# Editing a minibinder against a bacterial nucleoside-diphosphate kinase

The starting design was a 66-residue minibinder of three helices, which could not be placed with confidence on its target, a bacterial nucleoside-diphosphate kinase. All structures and binding changes described here were computed, not measured.

Target sequence: MIKPDGVKRGLVGEIIRRIETAGLKVVALKMMTADEEQIRKHYPMSDQAWVDRLGDKGLGTFEEYDLDPVEFLGTSDRSQIGRQVAETLVGYMTSGPVVCMVIEGVQAIDMIRKLAGHTLPFKAEMGTIRGDFSVDSPGVANVEGRAIHNLFHASENPVEAANEVALWFSEADKQKYFRIDETLMYSKHY

Starting binder: GLSDEDEEHLYITMRMGMRRLARLRGLSDDELWDLYLAASAEYKRNRDRMSRKDAFQLLAAAIYNA

Here is the predicted structure of the unmutated complex.
């Protein structure tokens, strides 16, 4: 999925180009503006345990960095922190259109994650989508005051990929076709 | 390791805190962003000598001293 900041920056074409150049096949593609209902299915905010876990991770980050969460956030209540992070995520993901994709290919999940680069902007390598673009998107992130490391979302494993595909696409949205280079690649590697 | 979603949520929490502190210090969102870019650039130049923690502490100190 290309996130709203990636769309607003006009990076849709470049991101798709990198995916296809890597030998991966796009089998579904749509642009849409997600509503809160769709995003709340992706981030299960009605689950208090999920919200509390999100807050606990935020507190753990401040402890790791020797920063006082009360000074920075105004609270150390995990439920309050978790809810605020969740609402920030909803605001971000509904702030503009996204481009959703289903990608097929040899080790597609691992290949997409390598192309995307490290989730954290400070660690993203040059030559990856996040490394090349995420630090240099100050206008959108500054206006929204939100995470900018999210130019792109990639599923982390086959179970997550299946769930996210079902959440965003129907079976009818997926296309069956054959890339010219698939026959050449597979005939050489069988 | 942490999932990409978990790492994303951790960064959102840090940014919320940094933005709140910046506003208490009278910084605009643009001034905060400039400080963030400087800290990120310093971290990228010094990855072998500078941790993520050091980069965030540098940003926090810059907000306090602005």
């Amino acid at each position: 999925m290309i996130k709203p900041d990636g769309v607003k920056r006009g990076l849709v074409g470049e991101i798709i180009r990198r995916i296809e150049t890597a030998g991966l096949k796009v089998v579904a593609l749509k642009m849409m503006t997600a509503d809160e209902e769709q995003i709340r299915k992706h981030y299960p905010m009605s689950d208090q345990a999920w919200v509390d876990r999100l807050g606990d991770k935020g507190l753990g980050t401040f402890e790791e960095y020797d920063l006082d969460p009360v000074e920075f956030l105004g609270t150390s209540d995990r439920s309050q922190i978790g809810r605020q992070v969740a609402e920030t995520l909803v605001g971000y993901m509904t702030s503009g259109p996204v481009v959703c994709m289903v990608i097929e290919g040899v080790q597609a999940i691992d290949m997409i994650r390598k192309l995307a680069g490290h989730t954290l902007p400070f660690k993203a390598e040059m030559g990856t989508i996040r490394g090349d673009f995420s630090v240099d998107s100050p206008g959108v992130a500054n206006v929204e005051g939100r995470a900018i490391h999210n130019l792109f979302h990639a599923s982390e494993n086959p179970v997550e990929a299946a769930n996210e595909v079902a959440l965003w696409f129907s079976e009818a949205d997926k296309q069956k076709y054959f890339r010219i280079d698939e026959t050449l690649m597979y005939s050489k590697h069988y | 390791g942490l999932s990409d979603e978990d790492e994303e949520h951790l960064y959102i929490t840090m940014r919320m805190g940094m933005r709140r502190l910046a506003r208490l210090r009278g910084l605009s969102d643009d001034e905060l962003w400039d400080l963030y870019l400087a800290a990120s650039a310093e971290y990228k130049r010094n990855r072998d000598r500078m941790s993520r923690k050091d980069a965030f502490q540098l940003l926090a100190a810059a907000i306090y001293n602005a």

Each round edited the best design so far, called the parent, and compared the variant with it. Edits always refer to binder residues.

## The binder's helices and loops

In round 1, the Met14Glu variant was set against the parent, and its predicted binding was inferior. The edit replaced a flexible, nonpolar side chain in helix 1 with a negative charge. Such a charge is costly to bury, but neither design had a reliable placement from which to confirm that explanation.

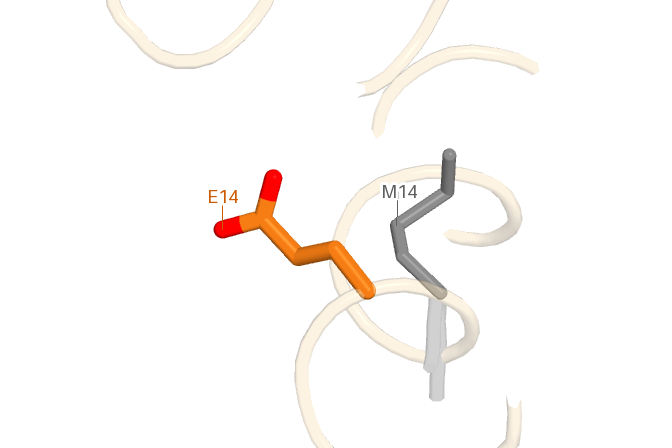
Met14Glu, with the old binder overlaid on the new pose, the old side chain gray and the new one orange; target residues, blue in close-ups, were too distant to draw. Here and below, any dashes link polar atoms that lie close in one sampled model; the description keeps to bonds found in a majority of the models.

In round 2, the binder bearing Gln57Phe was predicted to underperform the parent. Helix 3 exchanged an amide capable of hydrogen bonding for an aromatic ring. With both poses uncertain, no particular contact could be blamed.

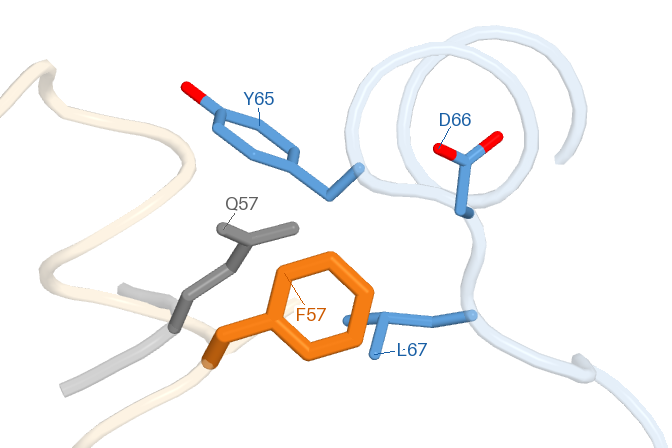
Gln57Phe, with target Tyr65, Asp66 and Leu67.

In round 3, the sequence containing Ser3Met/His9Asp/Ile12Gln/Phe56Leu was modelled as binding more loosely. Alongside a loop change, helix 1 gained an acid and lost a branched hydrophobic side chain, while helix 3 lost an aromatic ring. Less nonpolar surface on the helices may have mattered, but there were no dependable contacts to check.

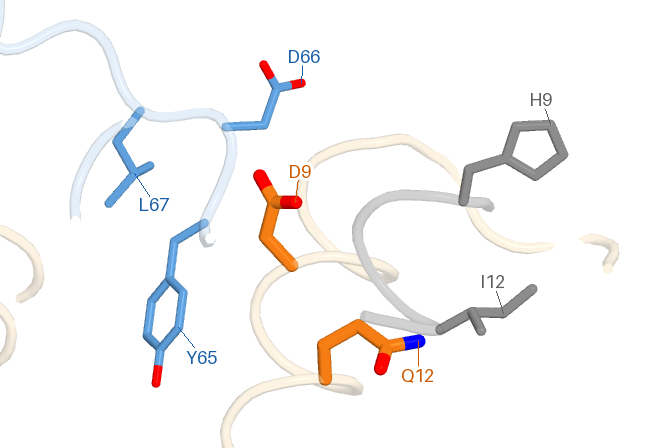
Ile12Gln and His9Asp, with target Tyr65, Asp66 and Leu67 and the old binder overlaid on the new pose.

In round 4, Glu7Arg/Arg19Trp/Arg52Gln/Ala60Val left the binder's predicted hold looser than the parent's. Helix 1 had one charge reversed and another replaced by a large ring, and helix 3 lost a charge and gained bulk. The placement stayed unresolved, and the effects could not be separated.

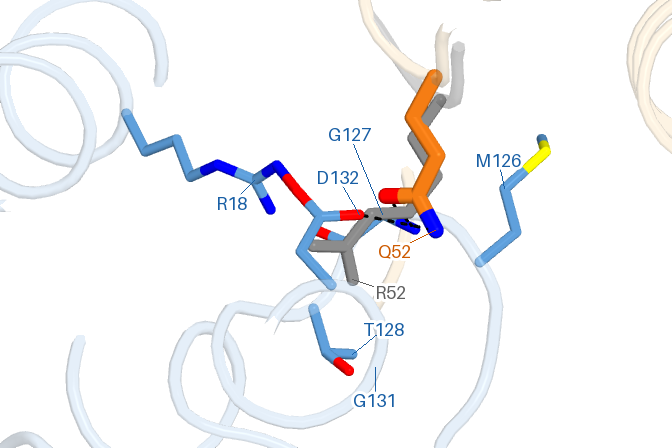
Arg52Gln, with target Arg18, Met126, Thr128 and Asp132 and the old binder overlaid on the new pose.

Benchmarked against the parent in round 5, Asp6Glu/Tyr43Phe/Arg47Pro/Ala60Thr ranked lower for predicted binding. Each helix received a modest substitution, and the loop after helix 2 received a proline. Proline restricts the backbone and might have distorted that loop, though no trustworthy pose supported the idea.

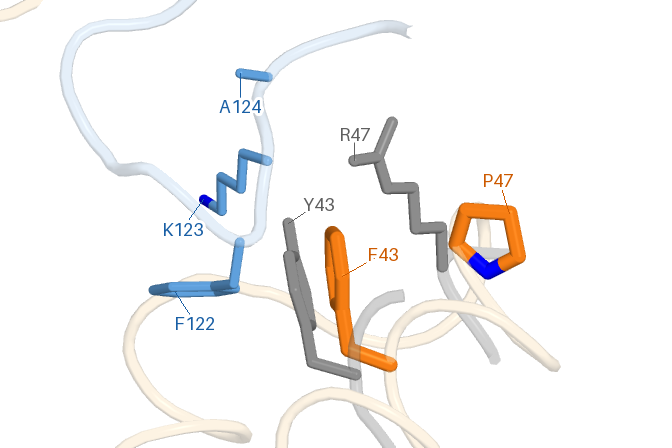
Tyr43Phe and Arg47Pro, with target Phe122, Lys123 and Ala124.

Round 6 tried Thr13Trp/Met16Leu/Tyr43Phe/Lys44Glu, and computed binding dropped. The most drastic changes were a much larger side chain at position 13 in helix 1 and a reversed charge at position 44 in helix 2. Without a settled placement, the cause remained open.

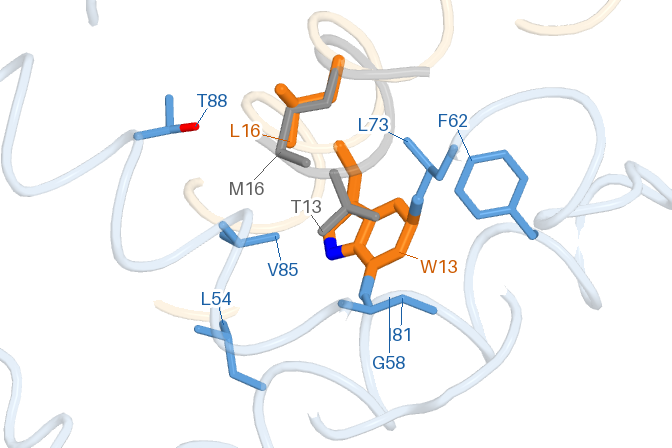
Thr13Trp and Met16Leu, with target residues including Gly58, Leu73, Val85 and Thr88.

In round 7, the Glu8Arg/His9Asn/Arg20Met/Ala60Tyr variant was compared with the parent, and its modelled binding was inferior. The edits redistributed charge along helix 1 and put a large ring on helix 3. No reliable contacts explained the result.

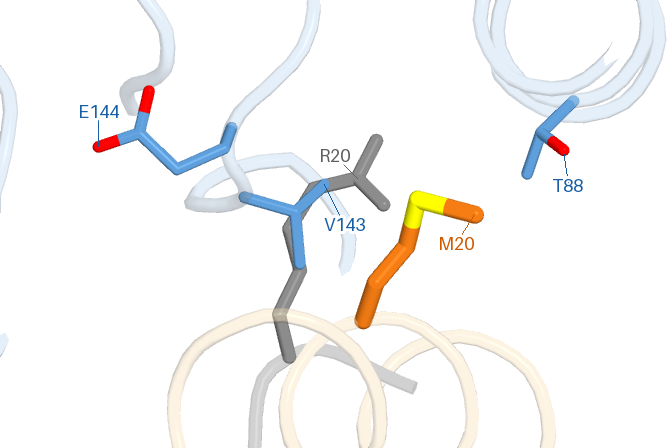
Arg20Met, with target Thr88, Val143 and Glu144 and the old binder overlaid on the new pose.

In round 8, the binder bearing Ala60Ser fell short of the parent in predicted binding. Serine is more polar than alanine and less favorable in a helix, either of which might have hurt helix 3, although the pose was again uncertain. Valine, threonine and tyrosine here had also appeared in losing variants, but only serine was tested alone.

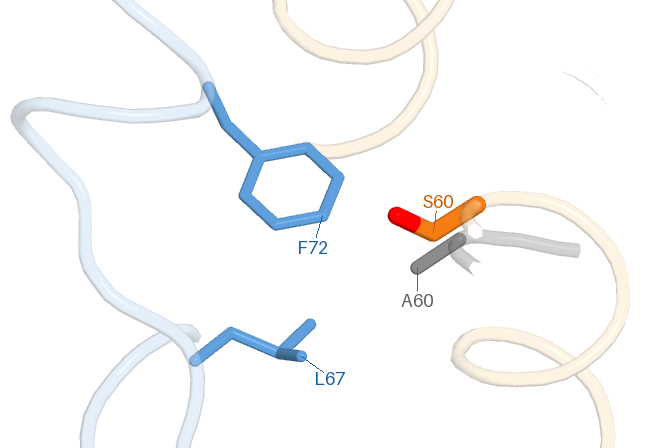
Ala60Ser, with target Leu67 and Phe72.

In round 9, the sequence containing Leu2Phe/Glu8Gln/Arg15Pro/Gly17Ser was predicted to bind more loosely. Apart from the loop edit at position 2, all lay in helix 1, where proline would interrupt backbone hydrogen bonding. That was a plausible liability, but it was neither isolated nor seen in a credible complex.

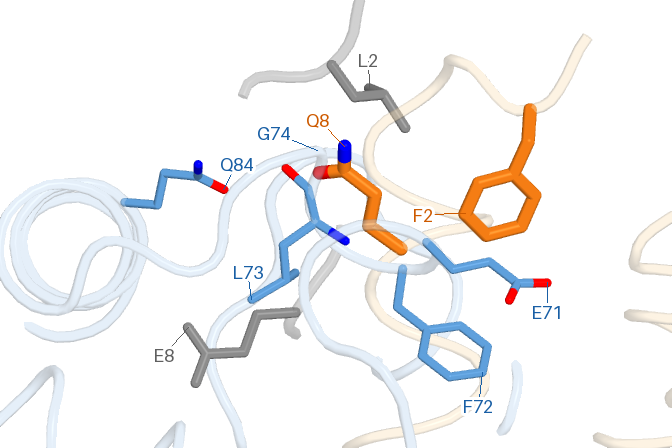
Glu8Gln and Leu2Phe, with target Glu71, Phe72, Leu73, Gly74 and Gln84 and the old binder overlaid on the new pose.

In round 10, Ala55Phe made the predicted hold on the target tighter. Where the parent had lacked a clear placement, this variant had one, with its new helix 3 ring resting against target Phe122. Phenylalanine reaches much farther than alanine, and covering that aromatic loop residue probably helped anchor the binder. This variant became the parent.

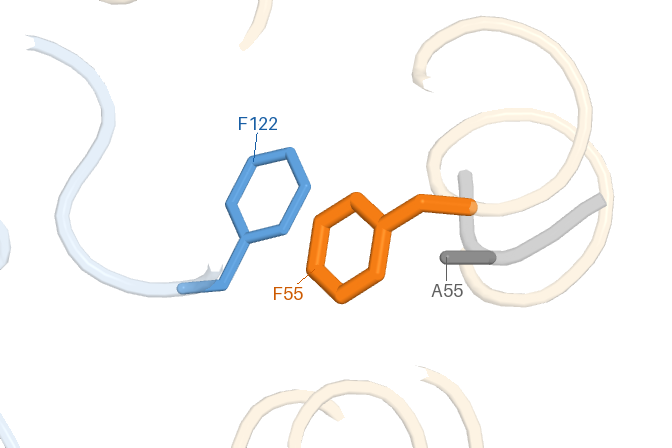
Ala55Phe, with target Phe122.

## The target surface from Val135 to Asn150

Benchmarked against the new parent in round 11, Trp33Tyr ranked about equally for predicted binding. The tryptophan in helix 2 had lain against target Val135, whereas tyrosine met target Pro138 and Ala141. One nonpolar patch had apparently been traded for a comparable one, and the parent kept tryptophan.

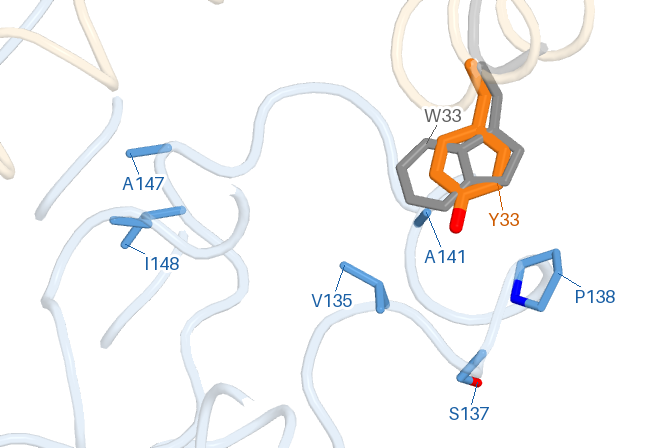
Trp33Tyr, with target residues including Val135, Pro138 and Ala141.

Round 12 tried Arg15Met, and computed binding rose. The arginine in helix 1 had only grazed target Arg146 and Ile148, while methionine settled against target Ala147 and Ile148. An uncharged side chain likely suited this nonpolar spot better, and it removed a positive charge from beside target Arg146.

Elsewhere, binder Tyr11 gained a hydrogen bond to the backbone of target Ala147, and binder Leu32 and Trp33 met target Val143 and Ala147, respectively. Binder Glu5 also ceased to sit near the like charge of target Glu160. Arg15Met was carried forward with Ala55Phe.

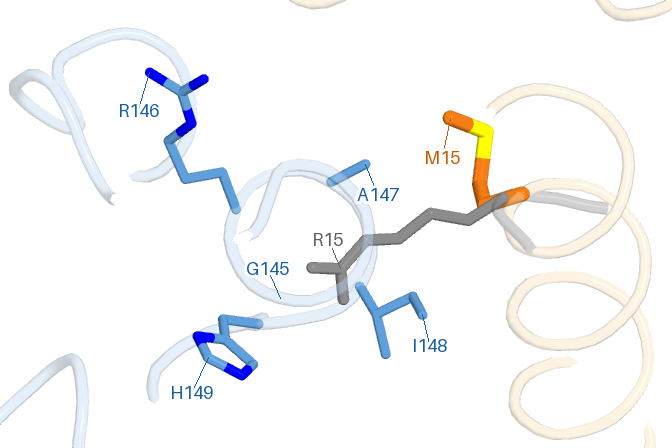
Arg15Met, with target residues Gly145 through His149.

In round 13, the Glu8Gln variant was set against the parent, and its predicted binding was about the same. The glutamate in helix 1 had formed a salt bridge with target Lys3 and a hydrogen bond with target Asn150. Glutamine only brushed these residues, and the salt bridge from binder Arg19 to target Glu144 also disappeared, as did the Leu32 contact gained in round 12. The contacts did not explain the tie, though the cost of removing charges from water can offset what salt bridges provide. Glu8 stayed.

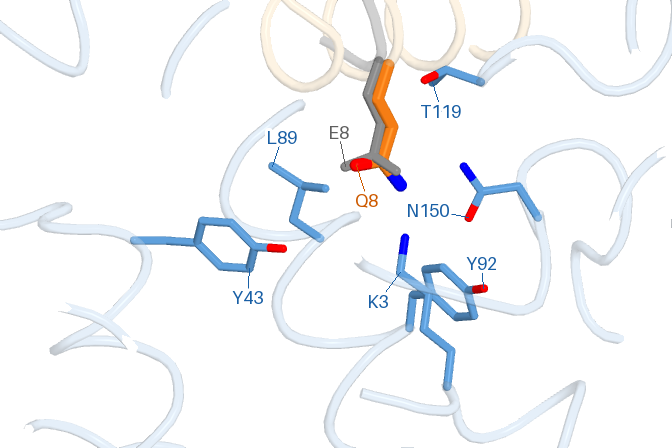
Glu8Gln, with target residues including Lys3, Tyr92, Thr119 and Asn150.

In round 14, the binder bearing Glu8Leu/Arg19Lys/Ser40Trp/Tyr64Arg was predicted to underperform the parent. Leu8 touched target Asn150 without glutamate's polar bonds, and Lys19 failed to keep the salt bridge to target Glu144. Trp40 in helix 2 made fuller contact with target Phe122, while Arg64 in helix 3 replaced a hydrogen bond to target Glu71 with a salt bridge.

Unedited binder Tyr11 lost its contact with target Pro121 and its hydrogen bond to target Ala147. Such losses may have outweighed the gains, but no single edit could be blamed, particularly as removing the charge at position 8 had been tolerated before. The parent was retained.

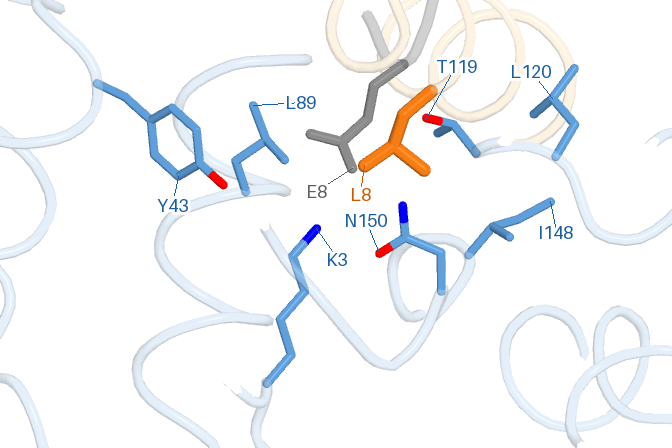
Glu8Leu, with target residues including Lys3, Thr119 and Asn150.

## Around target Tyr65, Phe122 and Lys123

In round 15, the sequence containing Phe56Tyr was modelled as binding about as tightly as the parent. Either ring on helix 3 lay against target Tyr65 and Phe122, while binder Leu10 shifted from target Thr61 to Lys57. The shared ring seemed to do the work, with no evident benefit from the hydroxyl, and Phe56 remained.

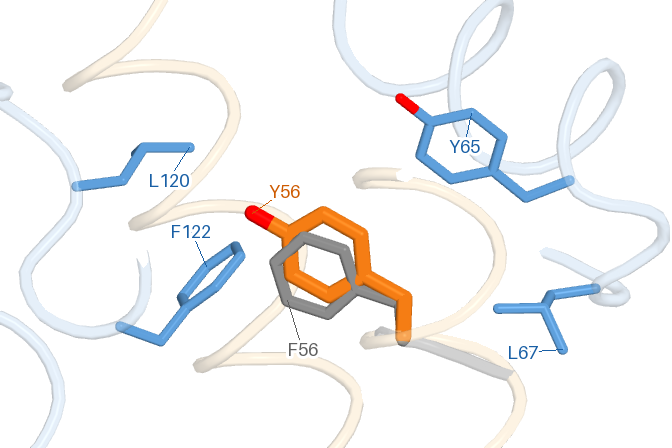
Phe56Tyr, with target Tyr65, Leu67, Leu120 and Phe122.

In round 16, Leu10Ile/Trp33Tyr/Tyr43Phe/Arg52Asp left the predicted hold tighter than the parent's. In helix 3, Arg52 had hydrogen-bonded to target Tyr65 and touched target Leu120; Asp52 instead formed a salt bridge with the positive target Lys123. In helix 2, Tyr33 gave up target Val143 but kept Arg146 and Ala147 and added hydrogen bonding to target Asp136, including its backbone. Phe43 preserved the packing against target Phe122 and Lys123, and Ile10 in helix 1 reached target Lys57 as well as Thr61.

Helix 1 also gained contacts with target His42, Leu73 and Thr88, while losses included binder Met15's contact with target Ala147 and binder Arg19's salt bridge. All four edits were kept, and the credit belonged to the set: Trp33Tyr alone had been neutral on an earlier parent, and Tyr43Phe had appeared in losing combinations.

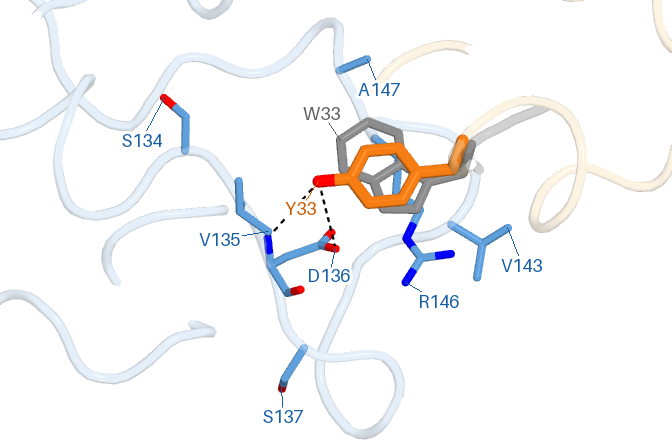
Trp33Tyr, with target residues including Asp136, Val143, Arg146 and Ala147.

## The interface as a whole

The best design was the round 16 variant, which carried Leu10Ile/Arg15Met/Trp33Tyr/Tyr43Phe/Arg52Asp/Ala55Phe and ranked far above the start in predicted binding.

Final binder: GLSDEDEEHIYITMMMGMRRLARLRGLSDDELYDLYLAASAEFKRNRDRMSDKDFFQLLAAAIYNA

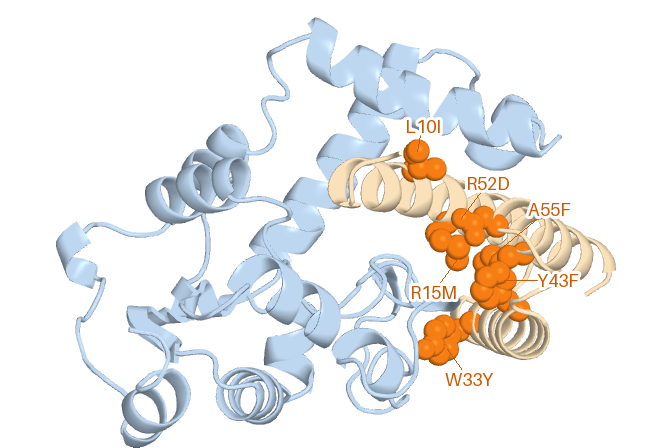
The final complex, with the target pale blue, the binder pale orange and side chains that differ from the start as orange spheres.

The predictions favored aromatic side chains around target Phe122, supplied by binder Tyr11, Tyr36, Phe43, Phe55 and Phe56. They also favored a nonpolar face on helix 1, with Ile10 and Met14 against target Thr61, and Ile12 and Met15 against target Ile148. Phenylalanine at 55 and methionine at 15 had the clearest support, since each helped as a lone edit. Around this core, the best model paired binder Asp52 with target Lys123 and binder Tyr33 with target Asp136. Binder position 8 accepted glutamate or glutamine, and positions 33 and 56 accepted either ring tried.

The predictions disfavored glutamate at binder position 14, phenylalanine at 57 and serine at 60. The final pose suggested why: Met14 lay against target Phe62 and Tyr65, Gln57 hydrogen-bonded to the backbone of target Tyr65, and Ala60 sat against target Phe72. At those sites, the favored choices were a hydrophobic side chain at 14, a hydrogen-bonding one at 57 and a small nonpolar one at 60.